The target was a 3-hydroxyacyl-ACP dehydratase of the FabZ family from Actinomycetes, or possibly one domain of it.

Target sequence: MTGFPSSPVEVVERSGVTAVARVRVAADDPVFAGHFPGLPVLPGVAVVEFAHRAAVATAPGPRRLAAIESSRFLRPTFPGTTLTVHLTWDDARCAAVVSDADGVVARIKLRYEEP

Starting minibinder sequence: QSEIDRYAKDLADSFNRAARKQKIKVQLDYDAKTKTFTITSKNKDLDLKELFKLHPPFNRILKVID

All structures and outcomes here are computed predictions, plausible but never verified by measurement.

## Variant 1: positions 62 and 63

With phenylalanine in place of Leu62 and tyrosine in place of Lys63, the binder plausibly bound better than the starting design. Leu62 had only grazed the target, whereas Phe62 packed against target Ser71 and Phe73. Lys63 had packed on Phe73 and hydrogen-bonded to its backbone; Tyr63 lay on target Val41 and Pro76 instead. Aromatic rings may have suited this largely nonpolar patch, though the pose also shifted. This variant became the template for further mutations.

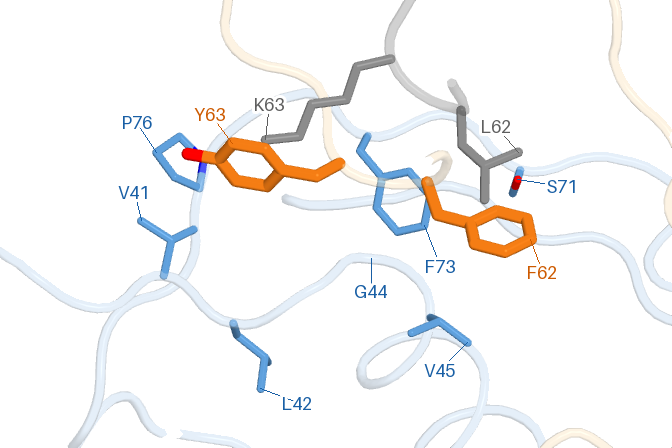
Phe62 and Tyr63 (orange) in place of leucine and lysine (gray), with target Val41, Ser71, Phe73 and Pro76 (blue). Each close-up shows one of several predicted models, with close polar atoms joined by dashes; the text follows the consensus of the predictions, so the two can differ.

## Variant 2: positions 36, 39, 45 and 63

It would seem that serine in place of Thr36, threonine in place of Ile39, proline in place of Asp45 and phenylalanine in place of Tyr63 left predicted affinity higher. In the binder's second strand, Ser36 gained packing on target Arg72, and Thr39 preserved the backbone pairing with target Ile68. Pro45 still touched target Arg64 but lost aspartate's salt bridge, while Phe63 gave up Val41 and Pro76 and merely brushed Phe73. These mixed changes did not explain the gain. All four mutations were kept.

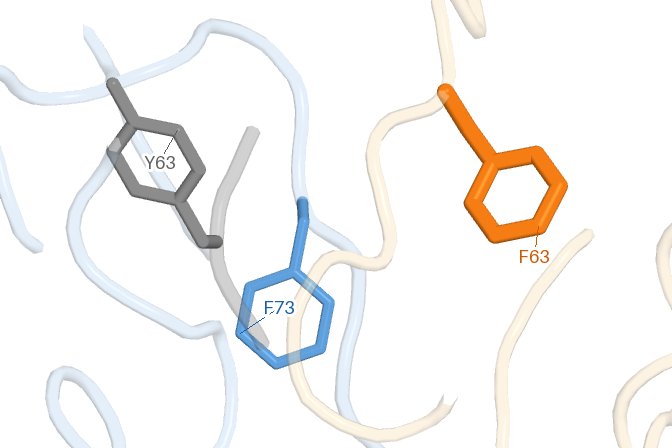
Phenylalanine in place of Tyr63, beside target Phe73.

## Variant 3: positions 45 and 65

The binder was altered by phenylalanine in place of Pro45 and glutamate in place of Ile65, and its modelled grip tightened greatly. Phe45 still packed on target Arg64, perhaps offering it a broader surface. Glu65 lost isoleucine's packing on target Leu74, but brought a negative charge near target Arg72. Neither loop mutation could be credited alone, and both entered the template.

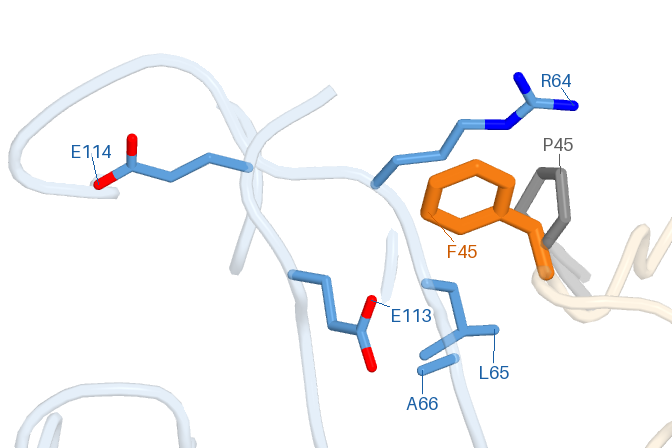
Phenylalanine in place of Pro45, near target Arg64 and Glu113.

## Variant 4: positions 36 and 37

Tyrosine in place of both Ser36 and Phe37 was predicted to be strongly affinity-reducing. Ser36 had lightly touched target Ser70 to Arg72, and Phe37 had paired its backbone with target Ser71. The pose moved, and neither tyrosine held a lasting contact, suggesting that added bulk disturbed the strand pairing. The template stood.

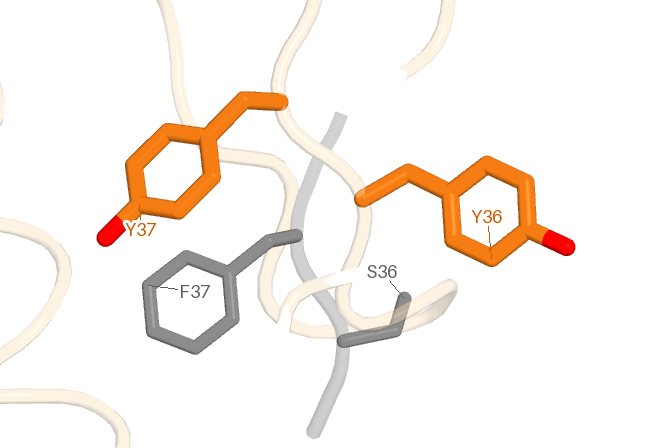
Tyrosines in place of Ser36 and Phe37, with no target residue close enough to draw.

## Variant 5: position 59

The variant with glutamate in place of Asn59 formed a far weaker predicted interaction than the template. This loop asparagine had made a backbone hydrogen bond with target Gly44 and packed on Val45. The variant could not be placed reliably and was dropped. A longer, charged side chain probably fitted poorly so near the target's backbone.

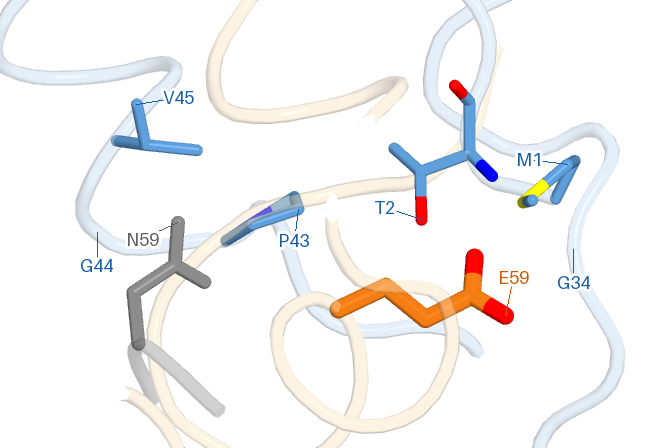
Glutamate in place of Asn59, near target Pro43, Gly44 and Val45.

## Variant 6: positions 49 and 66

With tyrosine in place of Lys49 and glutamate in place of Asp66, the binder was expected to bind much worse. Lys49, in the second helix, had rested on target Phe4, and Asp66 had formed a salt bridge with target Arg72. No dependable pose emerged. Glutamate conserved the charge, so shape may have mattered at either site. Neither mutation was kept.

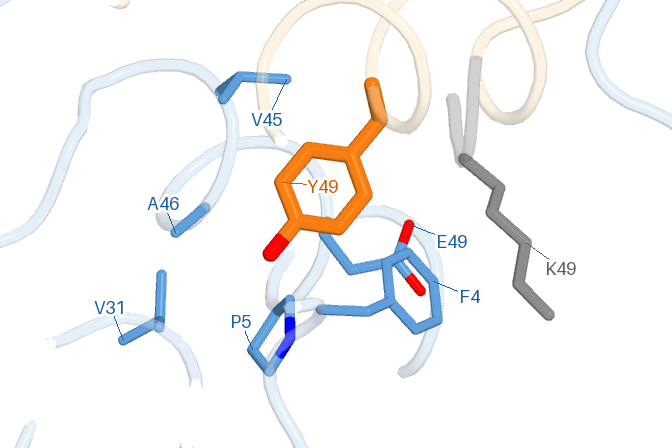
Tyrosine in place of Lys49, near target Phe4, Pro5 and Glu49.

## Variant 7: position 60

Glutamate in place of Arg60 seemed to leave predicted affinity far lower. The loop arginine had only skimmed target Pro43 and Gly44, yet reversing its charge left the binder's position uncertain. Such slight contacts did not account for the loss. Arg60 stayed.

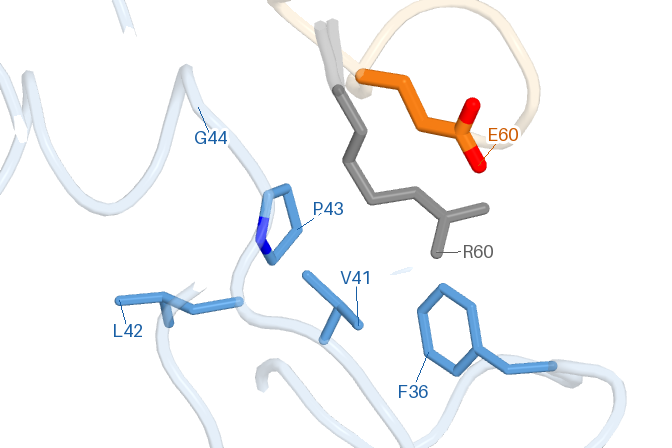
Glutamate in place of Arg60, near target Pro43 and Gly44.

## Variant 8: positions 52 and 57

Aspartate in place of Phe52 and glutamine in place of Pro57 greatly loosened the modelled grip, leaving no trustworthy pose. Phe52 had reached from the second helix to target Phe4, Pro5, Val45, Ala46 and Glu49; Pro57 had made no stable contact. A carboxylate probably suited that mostly hydrophobic site badly, although losing proline could also have relaxed the binder's loop. Both were discarded.

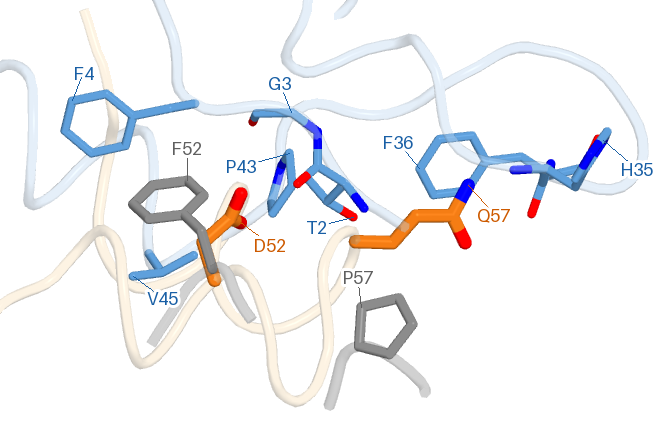
Aspartate and glutamine in place of Phe52 and Pro57, near target Phe4, Pro43 and Val45.

## Variant 9: positions 36 and 63

Asparagine in place of Ser36 with tyrosine in place of Phe63 was computed to be sharply affinity-reducing. Ser36 had sat at the edge of the target's strand, and Phe63 had by now paired its backbone with target Phe73. The variant found no convincing placement and was set aside. Tyr63 had been tolerated in variant 1, so the cause may have been Asn36 or the changed surroundings.

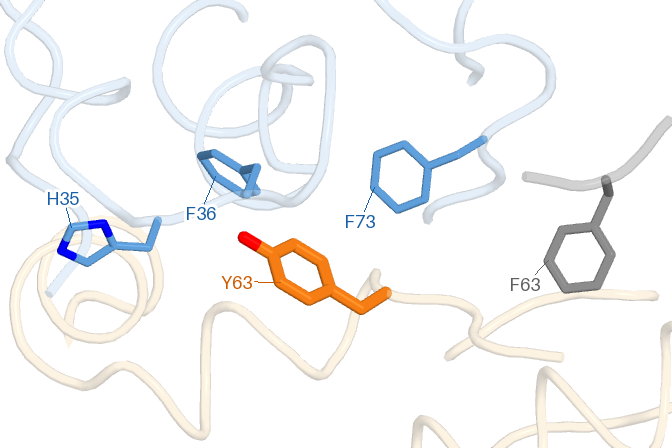
Tyrosine in place of Phe63, near target His35, Phe36 and Phe73.

## Variant 10: positions 46 and 62

The variant with alanine in place of Leu46 and leucine in place of Phe62 lost much predicted strength against the template. Leu46 had hydrogen-bonded to target Leu65 through its backbone and packed on Leu65, Ala67 and Ile68. Phe62 had come to rest on target Arg75 and Pro76. Both loop mutations removed hydrophobic surface, which may explain why no pose held. Neither was retained.

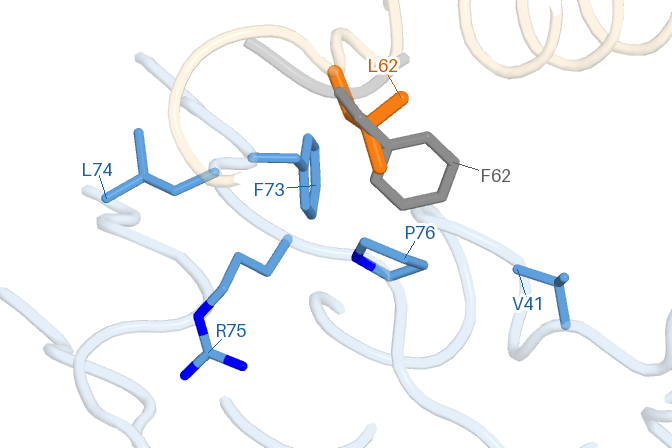
Leucine in place of Phe62, near target Phe73, Arg75 and Pro76.

## Variant 11: position 62

With alanine in place of Phe62 as the only mutation, the binder plausibly bound far worse. A methyl group could hardly replace the ring's packing on target Arg75 and Pro76, and the complex became poorly defined. This isolated the importance of Phe62, which remained.

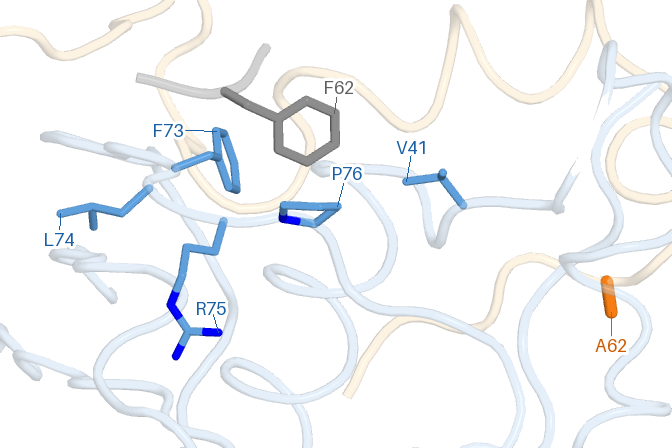
Alanine in place of Phe62, near target Phe73, Arg75 and Pro76.

## Variant 12: positions 46 and 63

It appeared that isoleucine in place of both Leu46 and Phe63 left computed affinity much lower, with no reliable binding mode. The original residues had paired their backbones with target Leu65 and Phe73, respectively. Isoleucine is also hydrophobic, but it branches next to the backbone and may have crowded either pairing. The template was unchanged.

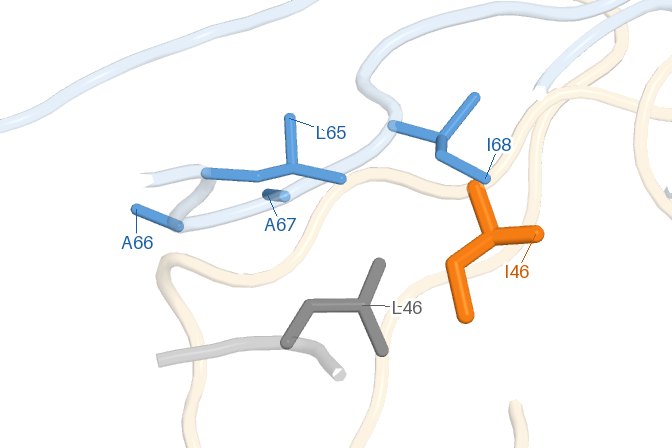
Isoleucine in place of Leu46, beside target Leu65, Ala67 and Ile68.

## Variant 13: position 48

Histidine in place of Leu48 loosened the predicted grip severely. From the second helix, leucine had nestled among target Val48, Glu49, His52 and Leu65. A flat, polar ring presumably fitted that pocket poorly, and the binder could no longer be positioned with confidence. Leu48 was kept.

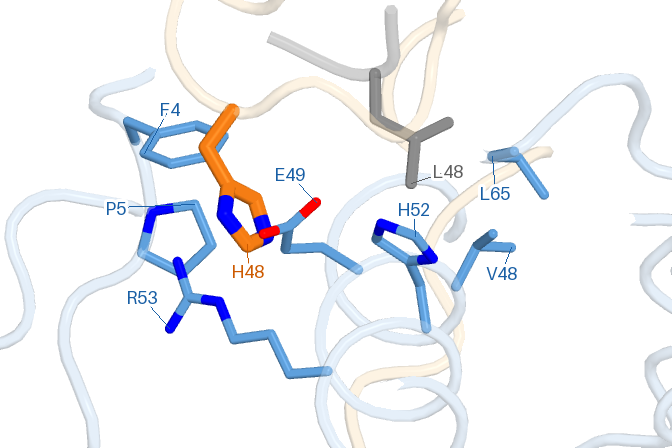
Histidine in place of Leu48, among target Val48, Glu49, His52 and Leu65.

## Variant 14: position 13

Lysine in place of Asp13 was predicted to be affinity-enhancing. Neither residue, in the first helix, made steady contact with the target. Elsewhere, binder Phe52 exchanged target Ala46 and Glu49 for Gly3 and Val31, and binder Phe58 gained packing on target Val48. The effect was presumably indirect, perhaps through charge or helix packing. Lys13 joined the template.

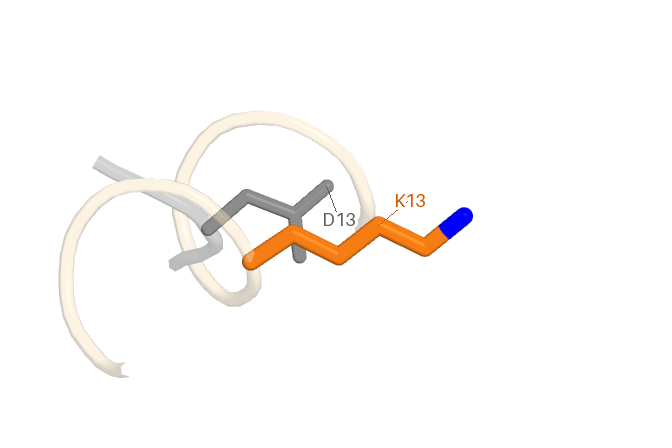
Lysine in place of Asp13, with no target residue close enough to draw.

## Variant 15: position 51

The variant with valine in place of Leu51 made a far weaker modelled interaction than the template. Leu51 had packed on target Val45. Valine is shorter and less suited to a helix, either of which could explain why the pose became uncertain. It was not adopted.

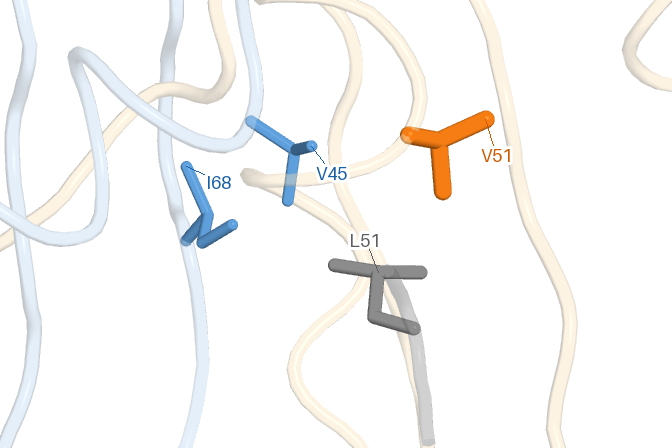
Valine in place of Leu51, near target Val45 and Ile68.

## Variant 16: position 59

With glutamate in place of Asn59, now on the newer template, the binder was again expected to bind far worse. Here asparagine had hydrogen-bonded to the backbone of target Leu42 and Gly44 and packed on Gly44 and Phe73. Glutamate's side chain cannot donate hydrogen bonds, a possible reason why no credible pose formed. Asn59 stayed.

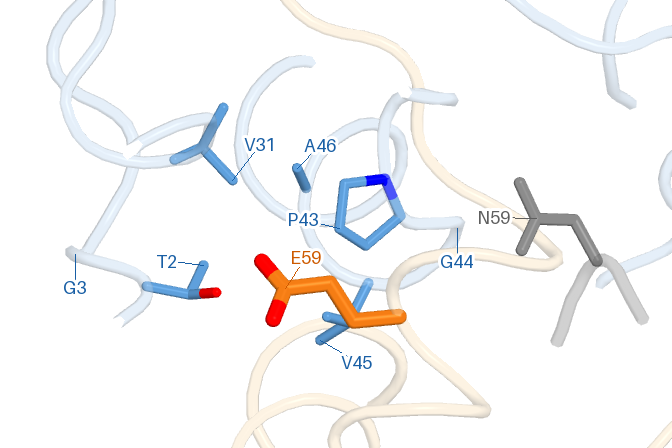
Glutamate in place of Asn59, near target Pro43, Gly44 and Val45.

## Variant 17: positions 39, 45, 46 and 65

Valine in place of Thr39, aspartate in place of Phe45, phenylalanine in place of Leu46 and isoleucine in place of Glu65 seemed to leave predicted affinity far lower. Val39 kept the pairing with target Ile68. Asp45 formed a salt bridge with target Arg64 but lost the ring's contact with Glu113. Phe46 added packing on target Ala66 but lost the backbone bond to Leu65. Ile65 gave up the salt bridges Glu65 had by then made with target Arg72 and Arg107.

The pose shifted, and binder Ser36 and Phe37 lost their hydrogen bonds to target Ser70 and Ser71. Scattered new packing apparently did not compensate, and all four mutations were dropped.

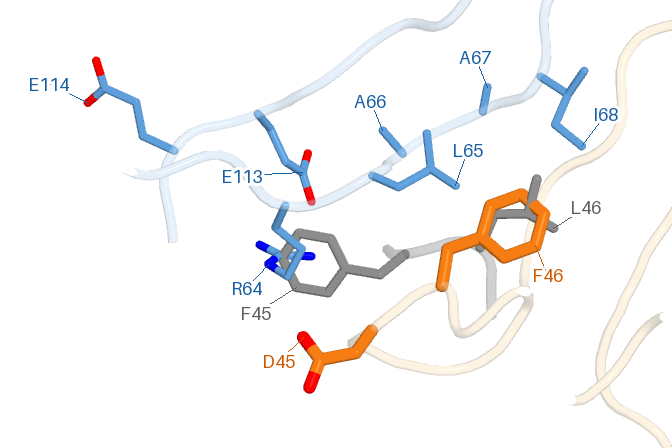
Aspartate and phenylalanine in place of Phe45 and Leu46, near target Arg64, Leu65, Ile68 and Glu113.

## What the predictions favored

The best design was variant 14, which had a confidently modelled interface and was predicted to bind far better than the start. It carried Lys13, Ser36, Thr39, Phe45, Phe62, Phe63 and Glu65.

Final sequence: QSEIDRYAKDLAKSFNRAARKQKIKVQLDYDAKTKSFTTTSKNKFLDLKELFKLHPPFNRIFFVED

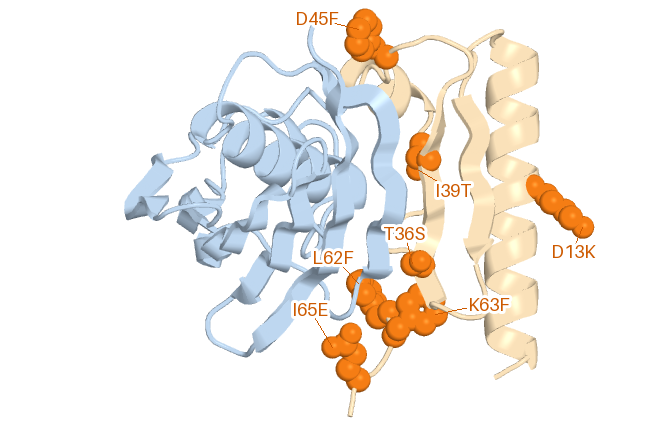
The final complex, with the target pale blue, the binder pale orange and side chains that differ from the start as orange spheres.

The predictions favored backbone pairing from binder Phe37, Thr39, Leu46 and Phe63 to target Ser71, Ile68, Leu65 and Phe73, respectively. Hydrophobic side chains on the binder completed the interface: Leu48 in the pocket at target Val48 and His52, Leu51, Phe52 and Phe58 around target Val45, and Phe62 across target Phe73 to Pro76. Among polar residues, they favored neutral Asn59 against the target's backbone, along with Arg60 and Lys13, whose roles were unexplained. Small Ser36, aromatic Phe45 by target Arg64 and acidic Glu65 by target Arg72 and Arg107 were favored only in combination with other mutations.

The clearest things to avoid were glutamate at binder position 59 or 60, histidine at 48, valine at 51 and alanine at 62. Less certainly, the predictions argued against a charge at 52, replacing Leu46 and adding bulk at 36 and 37.